# Mutations in a minibinder against a Streptomyces phosphoribulokinase/uridine kinase domain-containing protein

The target was a phosphoribulokinase/uridine kinase domain-containing protein from Streptomyces.

Target sequence: MLAVSGGAGSGKTTLANGIARALPGTRIVHLDHCFHTSPELAPVVAAVEGDGFVIDFSDPLSLDWDRVRDALDAGAGEDTRLLLIEGTFALLPALASVARWSVYVDTPADLRLARKLLRKAGEGVDPEISLRGYLAHGRDAHDRHVEPLRSTAGLVVDGTRPSGELVGQIVAMLGL

Starting binder: MVYYNEEEYEKELKKELKEIIEELGKDIKVIPANDTAFVVKSKKGKSYYAPSDVYKVLKKLLKE

The predicted pose of the binder on its target:
């Protein structure tokens, strides 16, 4: 199993998809589908738009480990040549301990934020909501939960480099 | 969710979101709540909490 992590906006998803194109038989587990959907089961954070609280998707305790396990089991089929788990929290100890290879996509915070805001604007979502959320909570959450994972990775890649270059670097590391 | 490529990912995600939309019912609103989350509300007061990464696919489904 290959684990690929990095902050939101780092380019980790583009990289994971590029690896899958380069290595036929690669299956990807997307951790974004492995969160709780009920606020009773997860930590919460104040909404920046309106009143009330929402699930804190920047906290690893919001992961639903039954969904993670089900996704890993489904991905480990007999026709899978590489199982790639991709997500902000892909280097958590429970996942990193079963990964043969681990990669952290290291992208400066200002570039990650800029990429995220441009994506929101292109989707027709007011980027101010994302910016206010980042200033209120998301920056500190990244520093608390994601940045410490960088030092645990077997390979740290420069997320400012072209995706194709990073794919080549990782494929070479895998030796497949 | 497990997939080989982006097209398969979107196809599987659409299947899951269609089931959630059917459960929520009519007059669905999508409310961006902060930098990581949005809330999908129905007329009946039910709510679905989703990370922002699924927003693009959900918005496509609601146009259909």

All structures were modelled, and all effects on binding were predicted from those models rather than measured.

## V2Q, E16H and T36M

This mutant was predicted to bind far less tightly than the starting design. It could not be placed reliably, leaving its contacts unknown. Binder Val2 had rested against target Arg27, Ala71, Ala74 and Gly75, a largely nonpolar patch that may suit glutamine poorly, although the two more peripheral mutations could also have contributed.

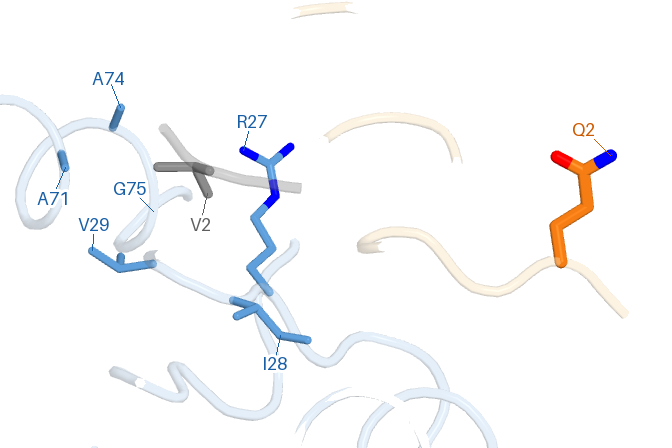
V2Q overlaid on the earlier pose near target Arg27, Ala71, Ala74 and Gly75, with the old side chain gray, the new orange and target residues blue. Each close-up shows one of several predicted models, with close polar atoms joined by dashes; the discussion ignores those that don't recur across predictions.

## L13H, A33M and Y49V

In the models, these mutations appeared to compromise binding severely, and no dependable complex emerged. Binder Leu13 had contacted target His33, while binder Ala33 and Tyr49 both met target Val54. Methionine may have crowded that surface, or valine may have covered too little of it.

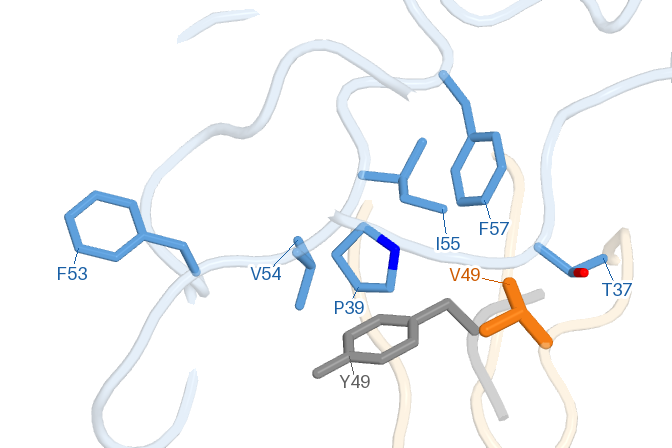
Y49V with target Pro39, Val54 and Ile55.

## P32Y, A33K and T36K

With these mutations, predicted binding suffered greatly, and the binder's position became uncertain. Binder Pro32 had lain against target Val125 and Ile129, and binder Ala33 had hydrogen-bonded, backbone to backbone, with target Val48 and Glu49. Larger or charged side chains plausibly disturbed this close approach.

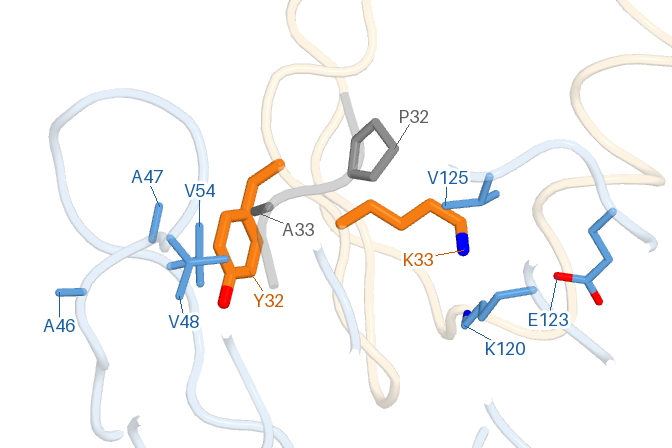
A33K and P32Y overlaid on the earlier pose near target Val48, Val54 and Val125.

## V2R, Y3R and P51S

The modelled mutant engaged the target far less strongly than the starting design and had no well-defined placement. The binder's first strand had paired with the target through Tyr3, opposite target Ile28. Adding arginines near target Arg27 may have caused repulsion, though replacing binder Pro51 beside target Phe57 could also have mattered.

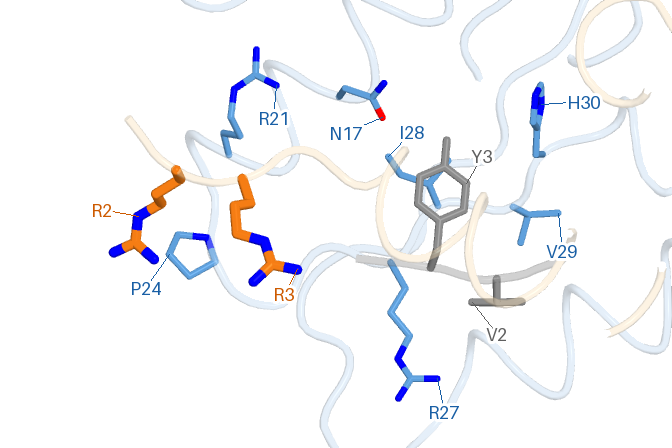
V2R and Y3R overlaid on the earlier pose near target Asn17, Arg27 and Ile28.

## Y3F, A33V and A37I

This mutant was expected to bind far less tightly than the starting design, and it yielded no trustworthy structure. Phenylalanine lacked the hydroxyl with which binder Tyr3 could bond to target Asn17. Both binder alanines had sat against target Val54, where branched side chains may not have fitted.

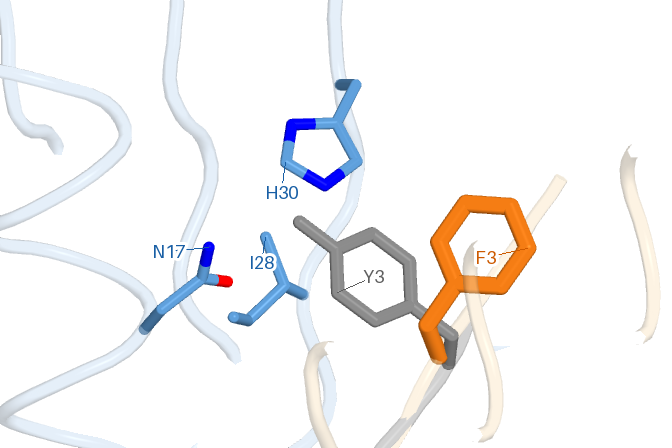
Y3F with target Asn17, Ile28 and His30.

## Y4E

According to the predictions, Y4E appeared to boost binding. Binder Tyr4 had hydrogen-bonded to target Arg27 and lain against it. Glutamate kept the packing and formed a salt bridge, suggesting that this arginine preferred a charged partner. Binder Tyr3 also gained contact with target His30, and the mutant became the working design.

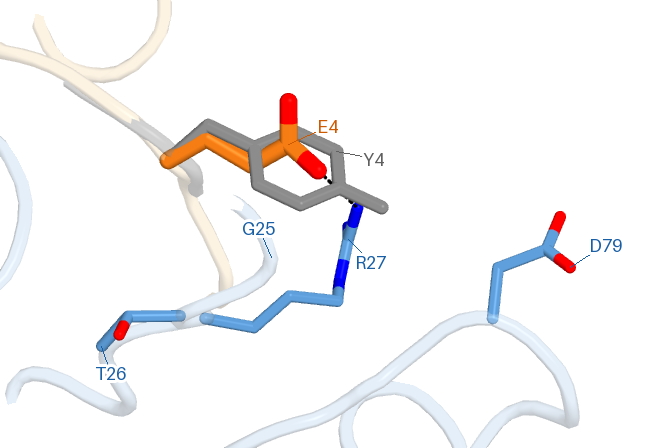
Y4E with target Thr26, Arg27 and Asp79.

## V39I, S47A and K60E

With this combination, computed binding improved. Binder Ile39 met target Val54 as valine had, binder Ala47 grazed target Thr37, and binder position 60 remained without steady contact. Binder Tyr48 gained a backbone hydrogen bond with target Thr37 and packing against Pro39, possibly outweighing contacts lost elsewhere. No single mutation could be credited, and all were carried forward.

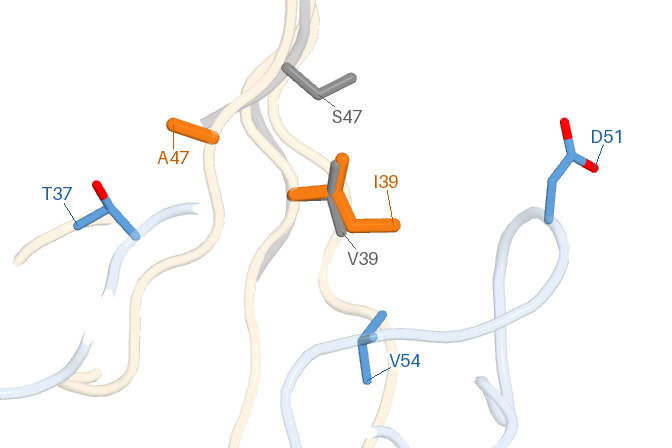
V39I and S47A with target Thr37, Asp51 and Val54.

## E6Q, N34Y and A37M

In the model, this mutant engaged the target far less strongly than the working design. Neutral Gln6 in the binder lost the glutamate's salt bridge to target Arg21. The bulkier binder Tyr34 and Met37 reached new partners, including target His137 and Asp32 respectively, but binder Ala33 lost its backbone bond to target Val48, perhaps because the loop was displaced.

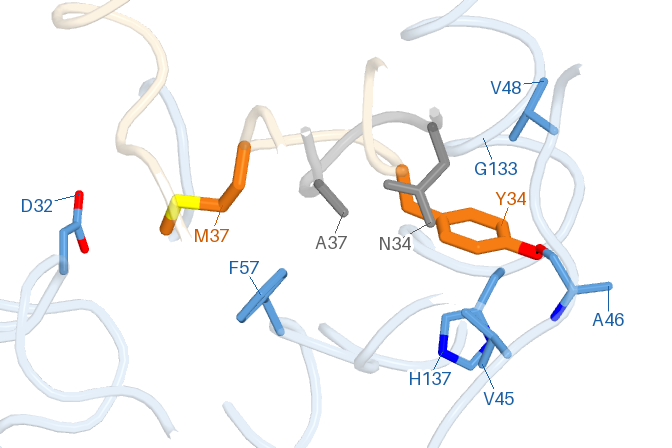
N34Y and A37M with target Asp32, Val48, Phe57 and His137.

## E23I

The E23I mutant was predicted to bind about as well as the working design and was not retained. Neither side chain at this position in the binder's first helix contacted the target consistently. Contacts shifted elsewhere, notably around binder Asp35, with no evident net effect.

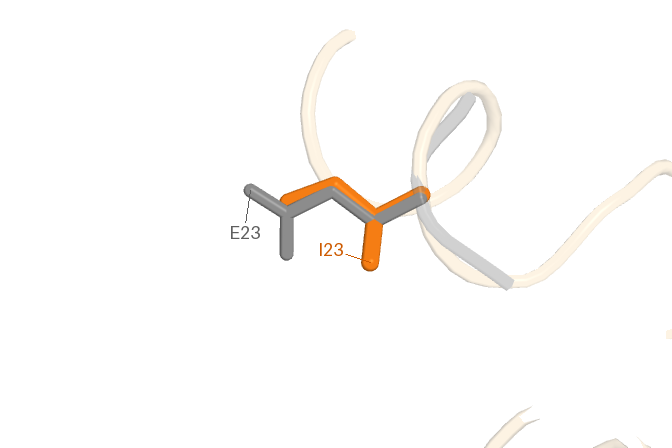
E23I, with no target residue close enough to draw.

## Y9N, P32K and K41L

Computationally, these mutations appeared to compromise binding heavily, leaving no credible binding arrangement. Binder Tyr9 had packed against target His30 and His33 and hydrogen-bonded to the latter, a role for which asparagine was probably too short. P32K also put charge where the binder had met nonpolar target Val125 and Ile129. Binder Lys41 had made no lasting contact.

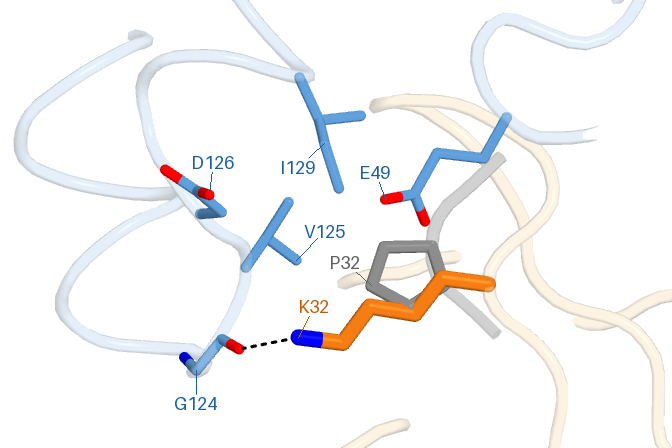
P32K with target Val125, Asp126 and Ile129.

## L13I

With L13I, predicted binding suffered. Binder Ile13 packed against target His33, which leucine had only brushed, while binder Pro32 lost contact with target Ile129. The local contacts did not explain the decline, although isoleucine's lower preference for helices might have played a part.

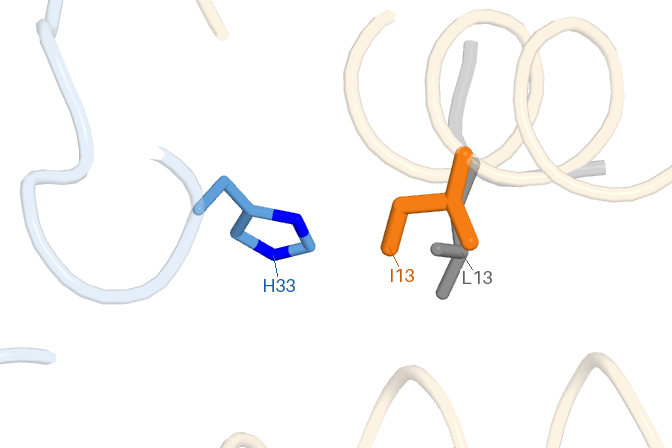
L13I with target His33.

## E4Y, A37G and E60K

This mutant was computed to engage the target far less strongly than the working design. Binder Tyr4 replaced the salt bridge to target Arg27 with a hydrogen bond, and binder Gly37 gave up alanine's packing against target Val54 and Phe57. Binder position 60 still had no regular partner. This mutant alone could not separate the effects.

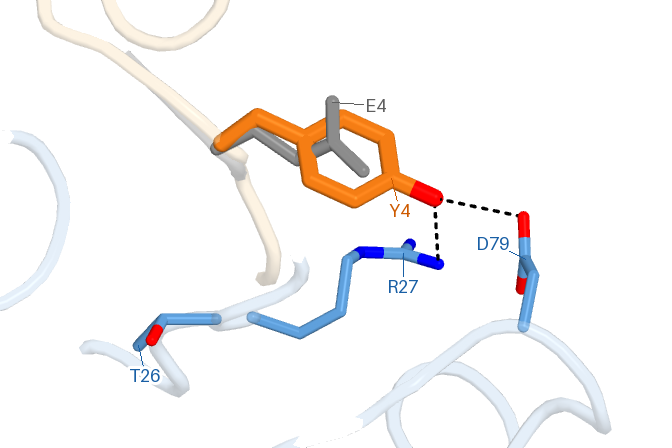
E4Y with target Thr26, Arg27 and Asp79.

## K18R, A37G and Y49I

In the predictions, this set appeared to boost binding, and it was carried forward. Binder Arg18 made no steady contact, and Gly37 and Ile49 touched the target less than their predecessors. However, binder Asn34 gained a hydrogen bond to the backbone of target Ala46 and packing against Ala47, while binder Glu16 bonded to target His33. Glycine may have let the loop resettle, but similar loop contacts had appeared in the preceding mutant, so they did not ensure a gain.

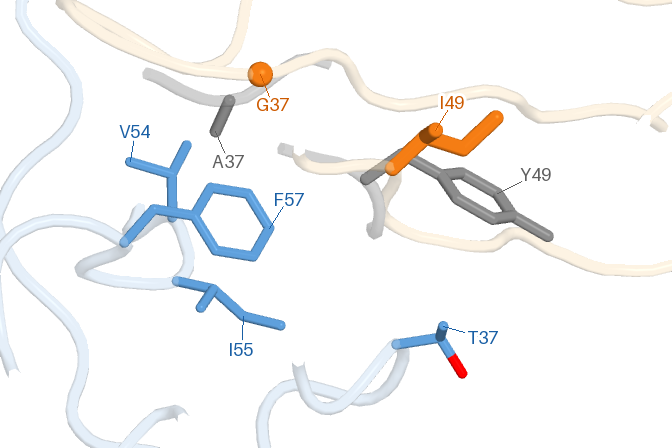
A37G and Y49I with target Thr37, Val54, Ile55 and Phe57.

## A33V, N34D and I39V

Modelled binding suffered sharply with these mutations. Binder positions 33 and 39 kept their contacts, but Asp34 lost the asparagine's hydrogen bonds to the backbone of target Ala46 and Val48. A likely contributor was that aspartate, lacking the amide, could not donate hydrogen bonds to backbone carbonyls.

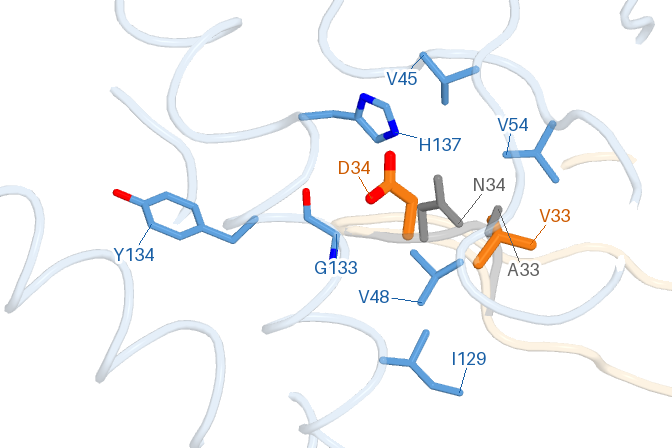
N34D and A33V with target Val45, Val48, Val54 and His137.

## E4Y

The E4Y mutant engaged the target far less strongly in the model than the working design did. Binder Tyr4 still packed against target Arg27 and hydrogen-bonded to it, but the salt bridge disappeared, as did distant backbone bonds to target Thr37 and Glu123. This isolated reversal supported a preference for negative charge here and could account for the earlier loss with E4Y, A37G and E60K.

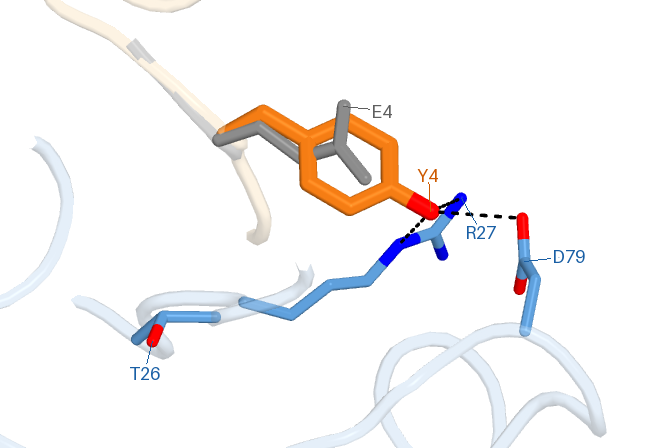
E4Y beside target Thr26, Arg27 and Asp79.

## Y3F, F38V and A50E

This mutant was expected to bind far less tightly than the working design. Binder Phe3 kept the strand pairing but lost the hydrogen bond to target Asn17. The shorter binder Val38 no longer reached target Val125, and binder Glu50 brought negative charge close to target Asp32. Each was a plausible cost.

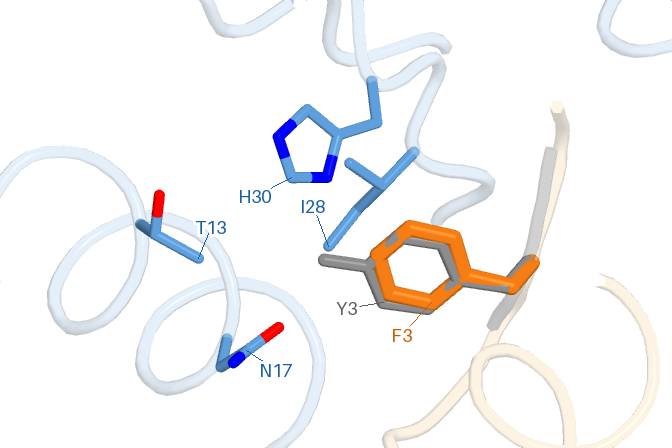
Y3F with target Thr13, Asn17, Ile28 and His30.

## Y3F, A33V and N34D

As modelled, these mutations appeared to compromise binding greatly. Binder Val33 added contact with target Phe57, but binder Phe3 again lost the bond to target Asn17. Binder Asp34 lost the bonds to target Ala46 and Val48 and lay near the like-charged target Asp56. Extra packing apparently did not compensate for the polar losses.

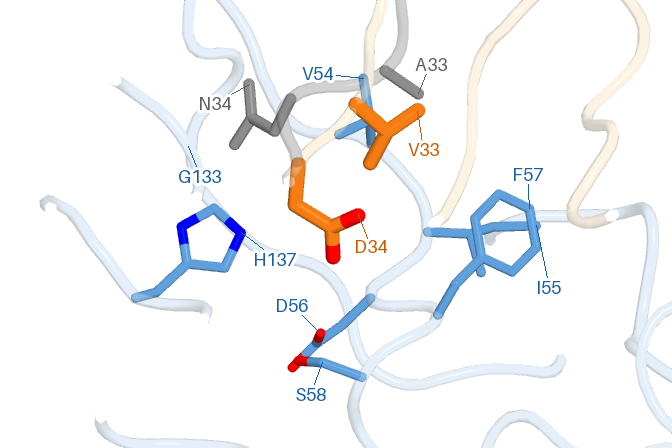
N34D and A33V with target Val54, Asp56, Phe57 and His137.

## D35E, I49L and V54I

With these mutations, predicted binding improved, and all were kept. Binder Glu35 preserved the aspartate's salt bridge to target Lys116, its backbone bond to Ser130 and its packing against Gly133 and Tyr134. Binder Leu49 and Ile54 only skimmed the target. The longer acid may have reached the lysine more comfortably, but the contacts gave no clear explanation.

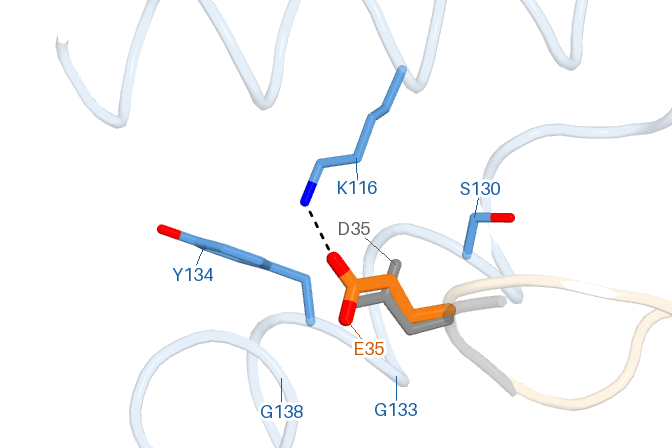
D35E with target Lys116, Ser130, Gly133 and Tyr134.

## P32F

The P32F mutant was predicted to engage the target far less strongly than the working design. Binder Pro32 had rested against target Ile129, whereas phenylalanine met target Ala47, Val48 and Val54. Binder Ala33 lost its own contact with target Val54, suggesting that the ring displaced its neighbour. Losing proline's rigidity may also have mattered.

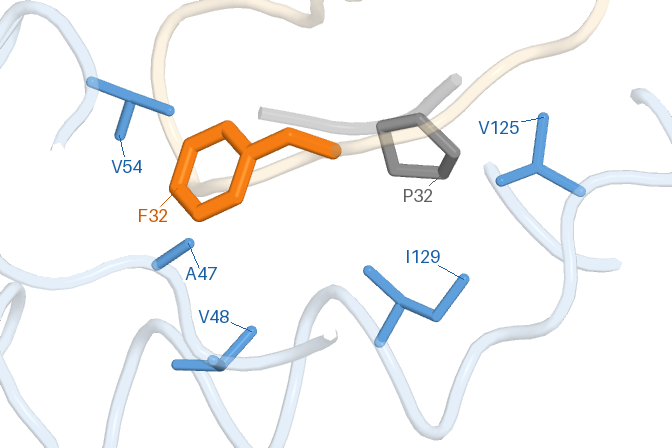
P32F with target Ala47, Val48, Val54 and Ile129.

## The final design and the target's preferences

The best design carried Y4E, K18R, D35E, A37G, V39I, S47A, Y49L, V54I and K60E, and its predicted binding was far better than that of the starting design.

Final binder: MVYENEEEYEKELKKELREIIEELGKDIKVIPANETGFIVKSKKGKAYLAPSDIYKVLKELLKE

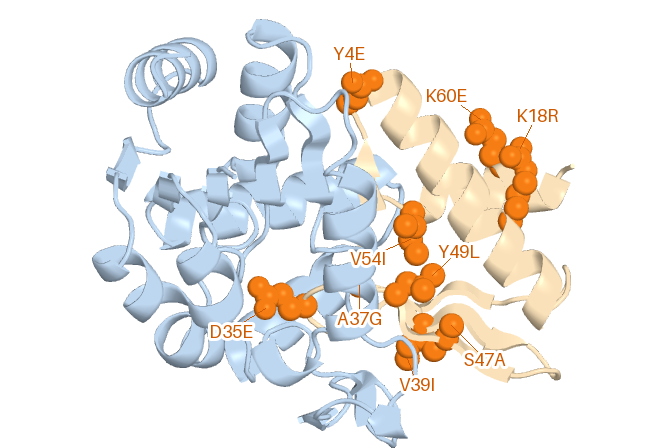
The final complex, with the target pale blue, the binder pale orange and side chains that differ from the start as orange spheres.

The predictions favored a first binder strand paired with target Ile28 and His30, carrying a small nonpolar residue at position 2 and a tyrosine at 3 to bond to target Asn17. The clearest preference, isolated in both directions, was for glutamate over tyrosine at binder position 4, opposite target Arg27. In the adjoining helix, binder Glu6 and Glu8 paired with target Arg21 and Arg27, while binder Tyr9 and Glu16 bonded to target His33.

In the middle of the binder, the models favored compact Pro32 and Ala33, a hydrogen-bond donor at 34 for the target backbone, and an acid at 35 for target Lys116, with glycine accommodated at 37. Aromatic residues covered nonpolar surfaces: binder Tyr48 lay on target Pro39, Val54, Ile55 and Phe57, and binder Phe38 and Tyr55 on target Val125. Most of these preferences rested on contacts or combined mutations and were therefore less certain.

The predictions disfavored E4Y, L13I and P32F individually. They also disfavored combinations that enlarged binder positions 33 or 37, removed the Tyr3 hydroxyl or Asn34 amide, or placed acids beside target Asp32 or Asp56.